# Mutating a nanobody against ribosomal protein bL27

The target is bL27, a protein of the bacterial large ribosomal subunit: MATKKGGGTSGNGRKSNPKYLGNKKSDGERVKPGNIIVRQKGSKILSGEGTGMGKDFTIYAVEEGFVSFKSNVYNGKKSVLIKKRDL

The starting nanobody: DVQLQESGGGLVQAGGSLRLSCAASGSILSLNIVGWWRQAPGKEREFVARIDGDGSIYLADSVKGRFTISIDSAENTLALQMNRLKPEDTAVYYCFAFDGPLYWGQGTQVTVSS

Co-folded model of the target and the binder:
């Protein structure tokens, strides 16, 4: 395998799509079913209520509402869930 | 692109049962999340059931105990078994899949008569 040829818009890595990873929605942002919230390579962020995780670890909204990221103090992992109201 | 085709809709009397199937253009097991939504006349689409990537099953409260969602890997289909049907279950039922973007089928009409 050749060394990485370039670092542009990931033209060389476009087939693997690694550059589209990350949080696609912010805490408190309104979402609708089908919106992608997180793209990740593993389950670094866990799926909570109102969200679902696919085989590729993408987390998306399955309910309308507001994104809420929570940190689990027990093991330090983050979860994302959908709140129905911002109260 | 994923193509989804629903079948099995129709007219059924209240209390009856109906089984919906959804075929995918590729392997159904390779899809990120698969499930069913429905839309009754004059209402917004409503979640019915889904299977997440780890195999976990989620059902809407309105159908728990009556509907069952499953994948038949031998037939490469997603199924929705609907029992003890009520007139309120009358809707167009849509198969959906997430595989990157969200994909929908064309829908199949389910009509529950009293």
């Amino acid at each position: 395998m050749a060394t990485k040829k370039g670092g542009g818009t990931s033209g060389n890595g476009r087939k693997s799509n690694p550059k589209y990873l990350g949080n696609k929605k912010s805490d408190g942002e309104r979402v609708k079913p089908g919106n992608i919230i997180v793209r990740q390579k593993g389950s670094k962020i866990l799926s909570g209520e109102g969200t679902g995780m696919g085989k590729d670890f993408t987390i998306y909204a399955v309910e309308e509402g507001f994104v809420s990221f929570k940190s689990n103090v027990y093991n330090g992992k983050k979860s994302v869930l959908i709140k129905k109201r911002d109260l | 692109d994923v193509q989804l085709q629903e079948s099995g809709g129709g007219l059924v009397q209240a209390g009856g049962s109906l089984r919906l199937s959804c075929a995918a253009s590729g392997s159904i097991l390779s899809l990120n999340i698969v499930g069913w939504w429905r839309q009754a006349p004059g209402k917004e689409r409503e979640f019915v059931a889904r299977i997440d990537g780890d195999g976990s099953i989620y059902l809407a409260d309105s159908v728990k105990g009556r509907f069952t969602i499953s994948i038949d890997s031998a037939e490469n289909t997603l199924a929705l078994q609907m029992n003890r049907l009520k007139p309120e279950d009358t809707a167009v039922y849509y198969c959906f899949a997430f595989d990157g973007p969200l994909y929908w089928g064309q829908g199949t009409q389910v009509t529950v008569s009293s």

The site spans the target's strand residues Thr51 to Gly54 and Tyr60, with loops supplying Pro33, Gly34, Lys55, Asp56 and Val62. The nanobody's CDR1 reaches Lys55 and Asp56, CDR2 hydrogen-bonds to the strand backbone, and CDR3 meets Gly34 and Tyr60. Numbering is sequential along each chain, not by an antibody scheme.

Every structure and binding outcome here is computed, not measured. Each candidate mutates the incumbent, the best design so far, and is compared with it.

## 1. N32K and R50Y

Together, N32K in CDR1 and R50Y in CDR2 are predicted to diminish binding sharply. The nanobody's Asn32 hydrogen-bonds to the target's Lys55 backbone and to Asp56, while its Arg50 bonds to the target's Thr51 backbone. The candidate cannot be placed reliably, so its contacts are unknown. Plausibly, a long lysine and a rigid tyrosine cannot reproduce those bonds. Neither mutation is kept.

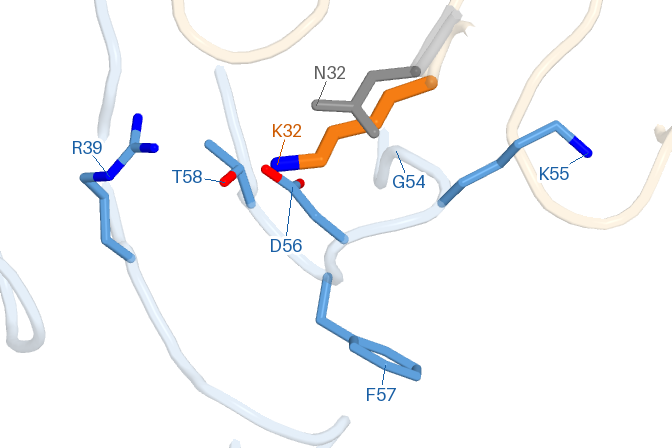
N32K laid onto the earlier design's pose near the target's Gly54, Lys55 and Asp56, with the old side chain gray, the new one orange and the target blue. These views use one predicted model apiece and draw its polar contacts as dashes; the text goes by what most predictions agree on, which may be fewer bonds.

## 2. I33V and R50I

With I33V and R50I, predicted affinity is far lower, and again the model finds no convincing arrangement. In the starting design, which remains the incumbent, Ile33 of CDR1 lies against the target's Gly52, Met53, Gly54 and Tyr60. Valine offers less hydrophobic surface, and isoleucine cannot make arginine's side-chain hydrogen bonds. Both candidates so far remove Arg50, which suggests it matters, though neither isolates it.

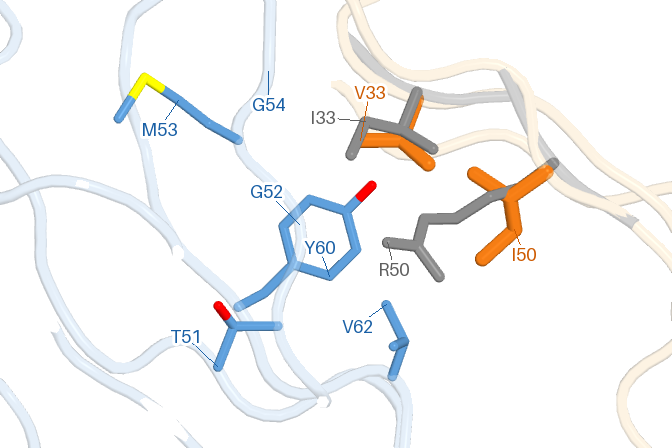
I33V and R50I laid onto the earlier design's pose beside the target's Thr51 to Gly54, Tyr60 and Val62.

## 3. F96A

F96A, at the base of CDR3, is expected to enhance affinity. Neither side chain touches the target consistently, but the nanobody's Gly53 gains a backbone hydrogen bond to the target's Lys55, and its Leu102 now meets the target's Gly34. Removing the bulky ring may let the loops settle closer. This candidate becomes the incumbent.

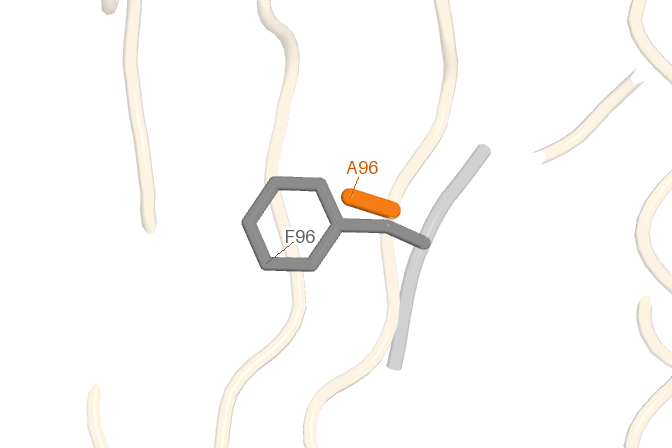
F96A, with no target residue close enough to be drawn.

## 4. D52E, G53A and F98I

Predicted affinity decreases with D52E and G53A in CDR2 plus F98I in CDR3. The nanobody's Asp52 and Gly53 both hydrogen-bond to the target's Met53 backbone, and neither replacement does. Ile98 still touches the target's Gly34 and Tyr60, but the nanobody's Asn32 loses its bonds to Asp56. Backbone bonds demand precise spacing, which even one extra carbon could upset. The three effects cannot be separated, and all three mutations are dropped.

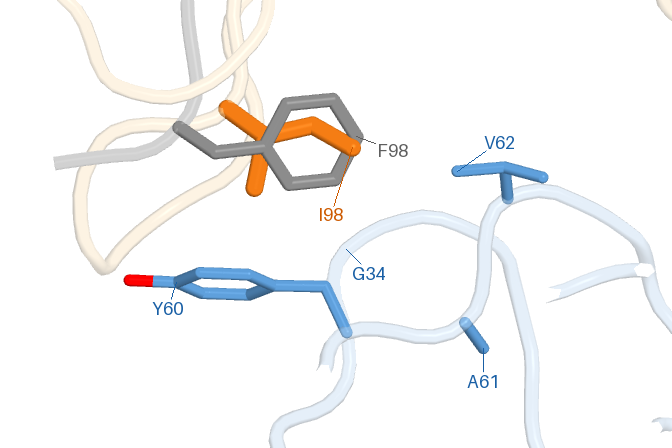
F98I beside the target's Gly34, Tyr60, Ala61 and Val62.

## 5. D99W

On its own, D99W in CDR3 is expected to reduce affinity. The large tryptophan only grazes the target's Tyr60, just as the aspartate does, and the neighboring Phe98 even gains a contact with the target's Val62. The contacts do not explain the decline. Asp99 stays.

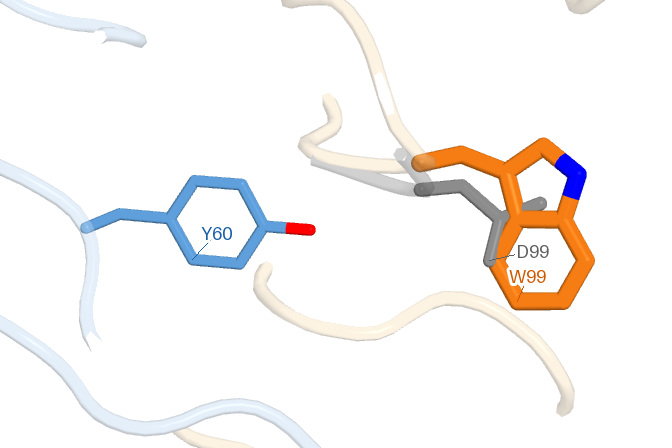
D99W near the target's Tyr60.

## 6. D52E, Y58W and F98I

Combining D52E, Y58W and F98I makes predicted affinity much lower and leaves the binding geometry uncertain. In the incumbent, Tyr58 of CDR2 has no lasting hold on the target, whereas Asp52 bonds to the target's Met53 backbone and Phe98 covers its Gly34 and Tyr60. Those two are the more obvious suspects, but the tryptophan is not cleared. The candidate is discarded.

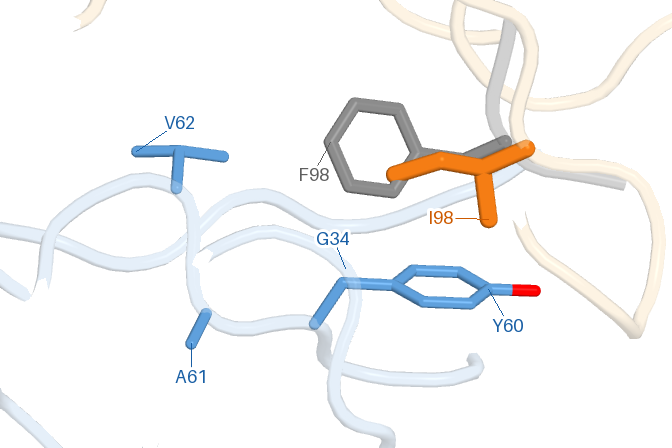
F98I with the target's Gly34, Tyr60, Ala61 and Val62.

## 7. S30D and F98I

S30D in CDR1, paired with F98I, is predicted to diminish binding greatly. Nanobody position 30 just brushes the target's Lys55 before and after, and Ile98 retains the contacts with Gly34 and Tyr60. Elsewhere, the nanobody's Asn32 loses its bonds to the target's Asp56, and its Gly100 loses a backbone bond to Tyr60. A branched side chain replacing a flat ring may shift how the nanobody sits. The incumbent stands.

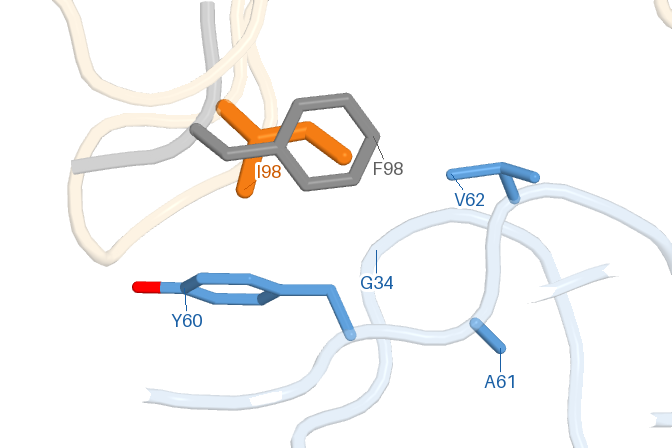
F98I next to the target's Gly34 and Tyr60 to Val62.

## 8. F98H

Predicted affinity falls steeply with F98H alone, and no dependable complex emerges. This isolates the nanobody's Phe98, whose ring rests against the target's Gly34 and Tyr60. Histidine is also aromatic, but smaller and more polar. Taken with the isoleucine candidates, this suggests the patch needs a side chain that is both broad and hydrophobic. Phe98 is retained.

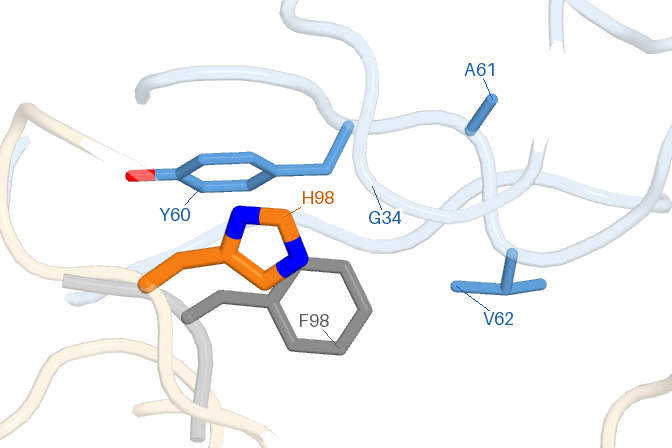
F98H beside the target's Gly34, Tyr60, Ala61 and Val62.

## 9. S30D and L31I

The CDR1 pair S30D and L31I is predicted to boost binding. Both positions still only skim the target's Lys55, while the nanobody's Asn32 gains contact with Tyr60 and its Phe98 with Val62. A small loop adjustment, or aspartate's attraction to the lysine, could be responsible. Both mutations carry forward. Since Asp30 is tolerated here, F98I looks the likelier cause of candidate 7's decline.

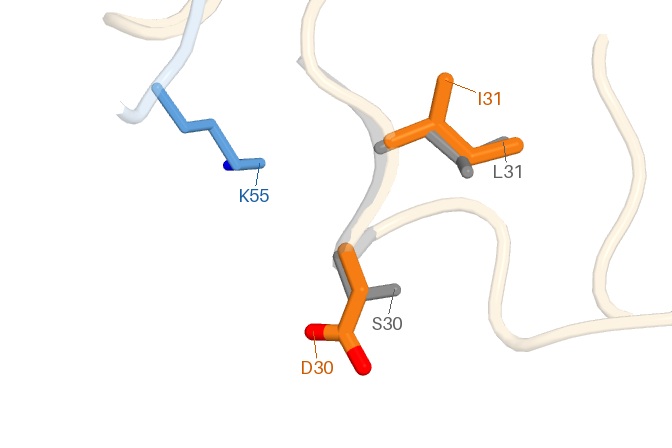
S30D and L31I near the target's Lys55.

## 10. D54Q and Y58R

For D54Q with Y58R, both in CDR2, predicted affinity is lower. Two previously unengaged positions now reach the target: Gln54 touches Met53 and Phe57 and bonds to the Gly54 backbone, while Arg58 meets Gly48 and Glu49. However, the nanobody's Asn32 loses its bonds to Asp56 and its packing against Tyr60. The new contacts seem to come at CDR1's expense, and the incumbent is unchanged.

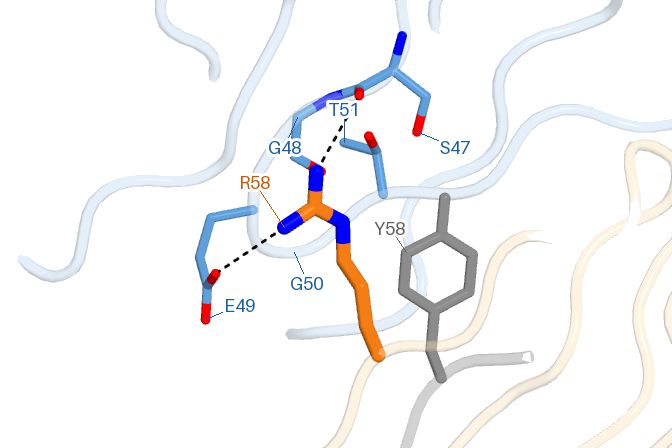
Y58R alongside the target's Ser47 to Thr51.

## 11. D54Q, Y58R and P101G

D54Q and Y58R, joined by P101G in CDR3, are expected to reduce affinity relative to the incumbent. Nanobody position 101 stays clear of the interface as either residue. Gln54 repeats its contacts and Arg58 adds a bond to the target's Ser47 backbone, but the nanobody's Asn32 gives up its bonds to Asp56 and Tyr60. A more flexible CDR3 does not rescue the trade, so none is adopted.

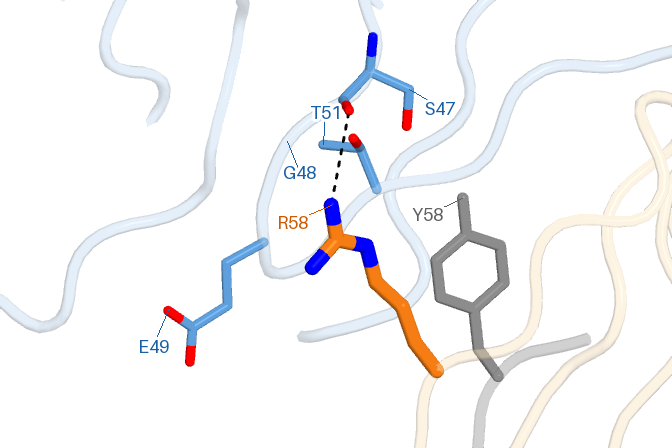
Y58R with the target's Ser47, Gly48, Glu49 and Thr51.

## 12. D30E, N32Q and D52G

Predicted affinity decreases substantially with D30E, N32Q and D52G. Glu30 remains peripheral, and Gln32 preserves the bonds to the target's Lys55 and Asp56 but not the one to Tyr60. The nanobody's new Gly52 gives up aspartate's bond to the target's Met53 backbone and its contact with the target's Gly52. Stripping that side chain may loosen CDR2, though the blame could be shared. The candidate is set aside.

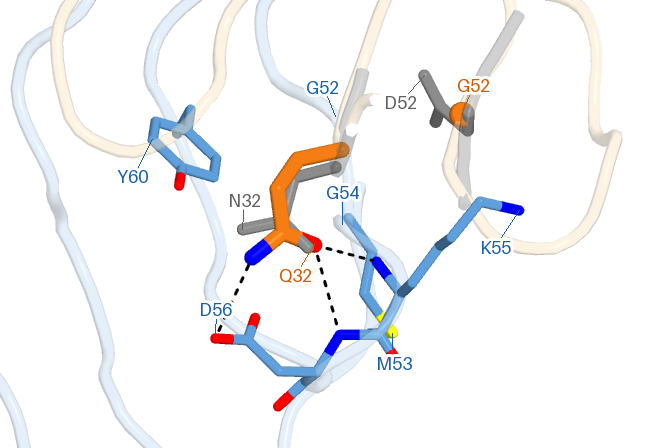
N32Q and D52G beside the target's Gly52 to Asp56 and Tyr60.

## 13. L29D and F98I

L29D in CDR1 together with F98I is expected to reduce affinity severely, and the nanobody's placement becomes unreliable. The incumbent's Leu29 bonds to the target's Lys55 through its backbone, which aspartate could also do. Its Phe98 spans the target's Gly34, Tyr60 and Val62, so losing that ring is the likelier problem. Neither change is kept.

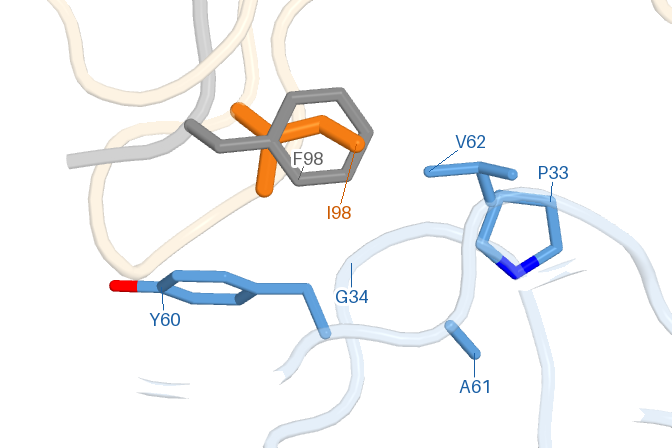
F98I amid the target's Pro33, Gly34 and Tyr60 to Val62.

## 14. L29D, G100E and L102V

Predicted affinity increases when L29D accompanies the CDR3 mutations G100E and L102V. Asp29 keeps the backbone bond to the target's Lys55. Where Gly100 made a backbone bond to Tyr60, Glu100 lies against the target's Ile36 and Arg39 and forms a salt bridge with the arginine. Val102 keeps the target's Gly34 but releases Pro33, which the nanobody's Trp37 and Phe98 now touch. The charge pair is an attractive explanation, though it is not tested alone. All three mutations enter the incumbent.

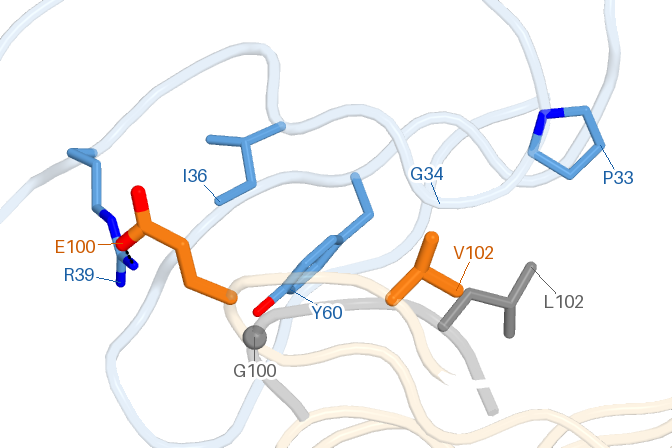
G100E and L102V near the target's Pro33, Gly34, Ile36, Arg39 and Tyr60.

## 15. I31L and F98P

I31L with F98P is predicted to diminish binding. Leu31 gains a backbone bond to the target's Lys55, but Pro98 reaches only Gly34 and Tyr60, giving up Pro33 and Val62. The nanobody's Asn32 also loses its hold on Tyr60. The compact proline probably covers too little of the hydrophobic patch. The incumbent holds.

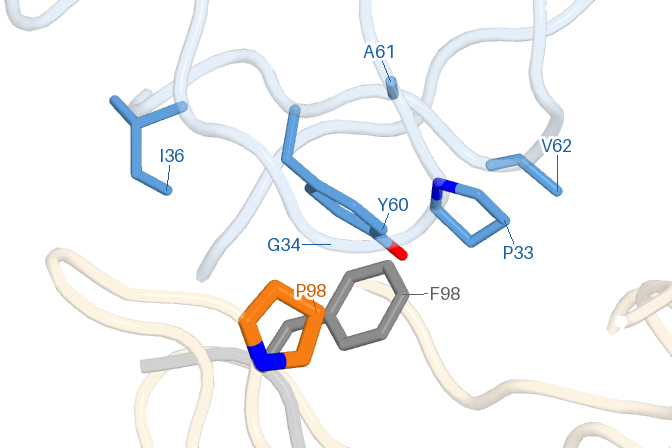
F98P with the target's Pro33, Gly34, Ile36 and Tyr60 to Val62.

## 16. F98V and V102I

With F98V and V102I, predicted affinity is far lower. Ile102 touches the target's Gly34 just as valine does, whereas Val98 retains only Tyr60 from phenylalanine's patch. The nanobody's Asn32 again loses its bonds to the target's Asp56. Shrinking position 98 is the likelier cause, and both mutations are rejected.

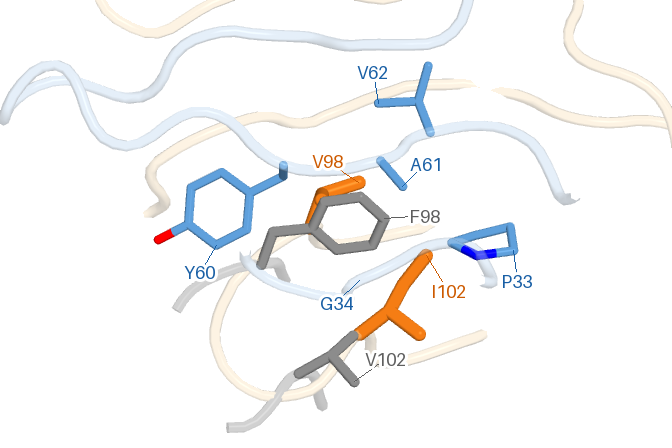
F98V and V102I beside the target's Pro33, Gly34 and Tyr60 to Val62.

## The final design

Candidate 14 is the best overall, carrying L29D, S30D, L31I, F96A, G100E and L102V. Its modelled interface is confident, and its predicted affinity is far higher than the starting nanobody's.

Its sequence: DVQLQESGGGLVQAGGSLRLSCAASGSIDDINIVGWWRQAPGKEREFVARIDGDGSIYLADSVKGRFTISIDSAENTLALQMNRLKPEDTAVYYCAAFDEPVYWGQGTQVTVSS

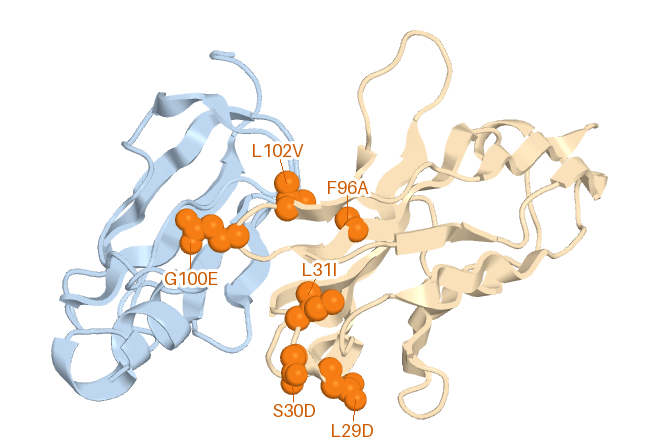
The whole final complex, with the target pale blue, the nanobody pale orange and side chains that differ from the start as orange spheres.

## What bL27 wants from a binder

The predictions favor a broad hydrophobic ring at nanobody position 98, covering the target's Pro33, Gly34, Tyr60 and Val62. Every candidate that replaces this phenylalanine fares worse, although only histidine is tried alone.

They also favor precisely placed polar groups: the nanobody's Asn32 for the target's Lys55, Asp56 and Tyr60, and its Arg50, Asp52 and Gly53 for the target backbone at Thr51 and Met53. The nanobody's hydrophobic Ile33 lies against the same strand. These positions change only in combination, so their individual weights are uncertain.

Around that core, the models prefer a small alanine at nanobody position 96 and, as part of a group of mutations, a glutamate at 100 facing the target's Arg39. They argue against smaller or more polar residues at 98, tryptophan at 99, and extra CDR2 contacts that cost Asn32 its hydrogen bonds to the target's Asp56.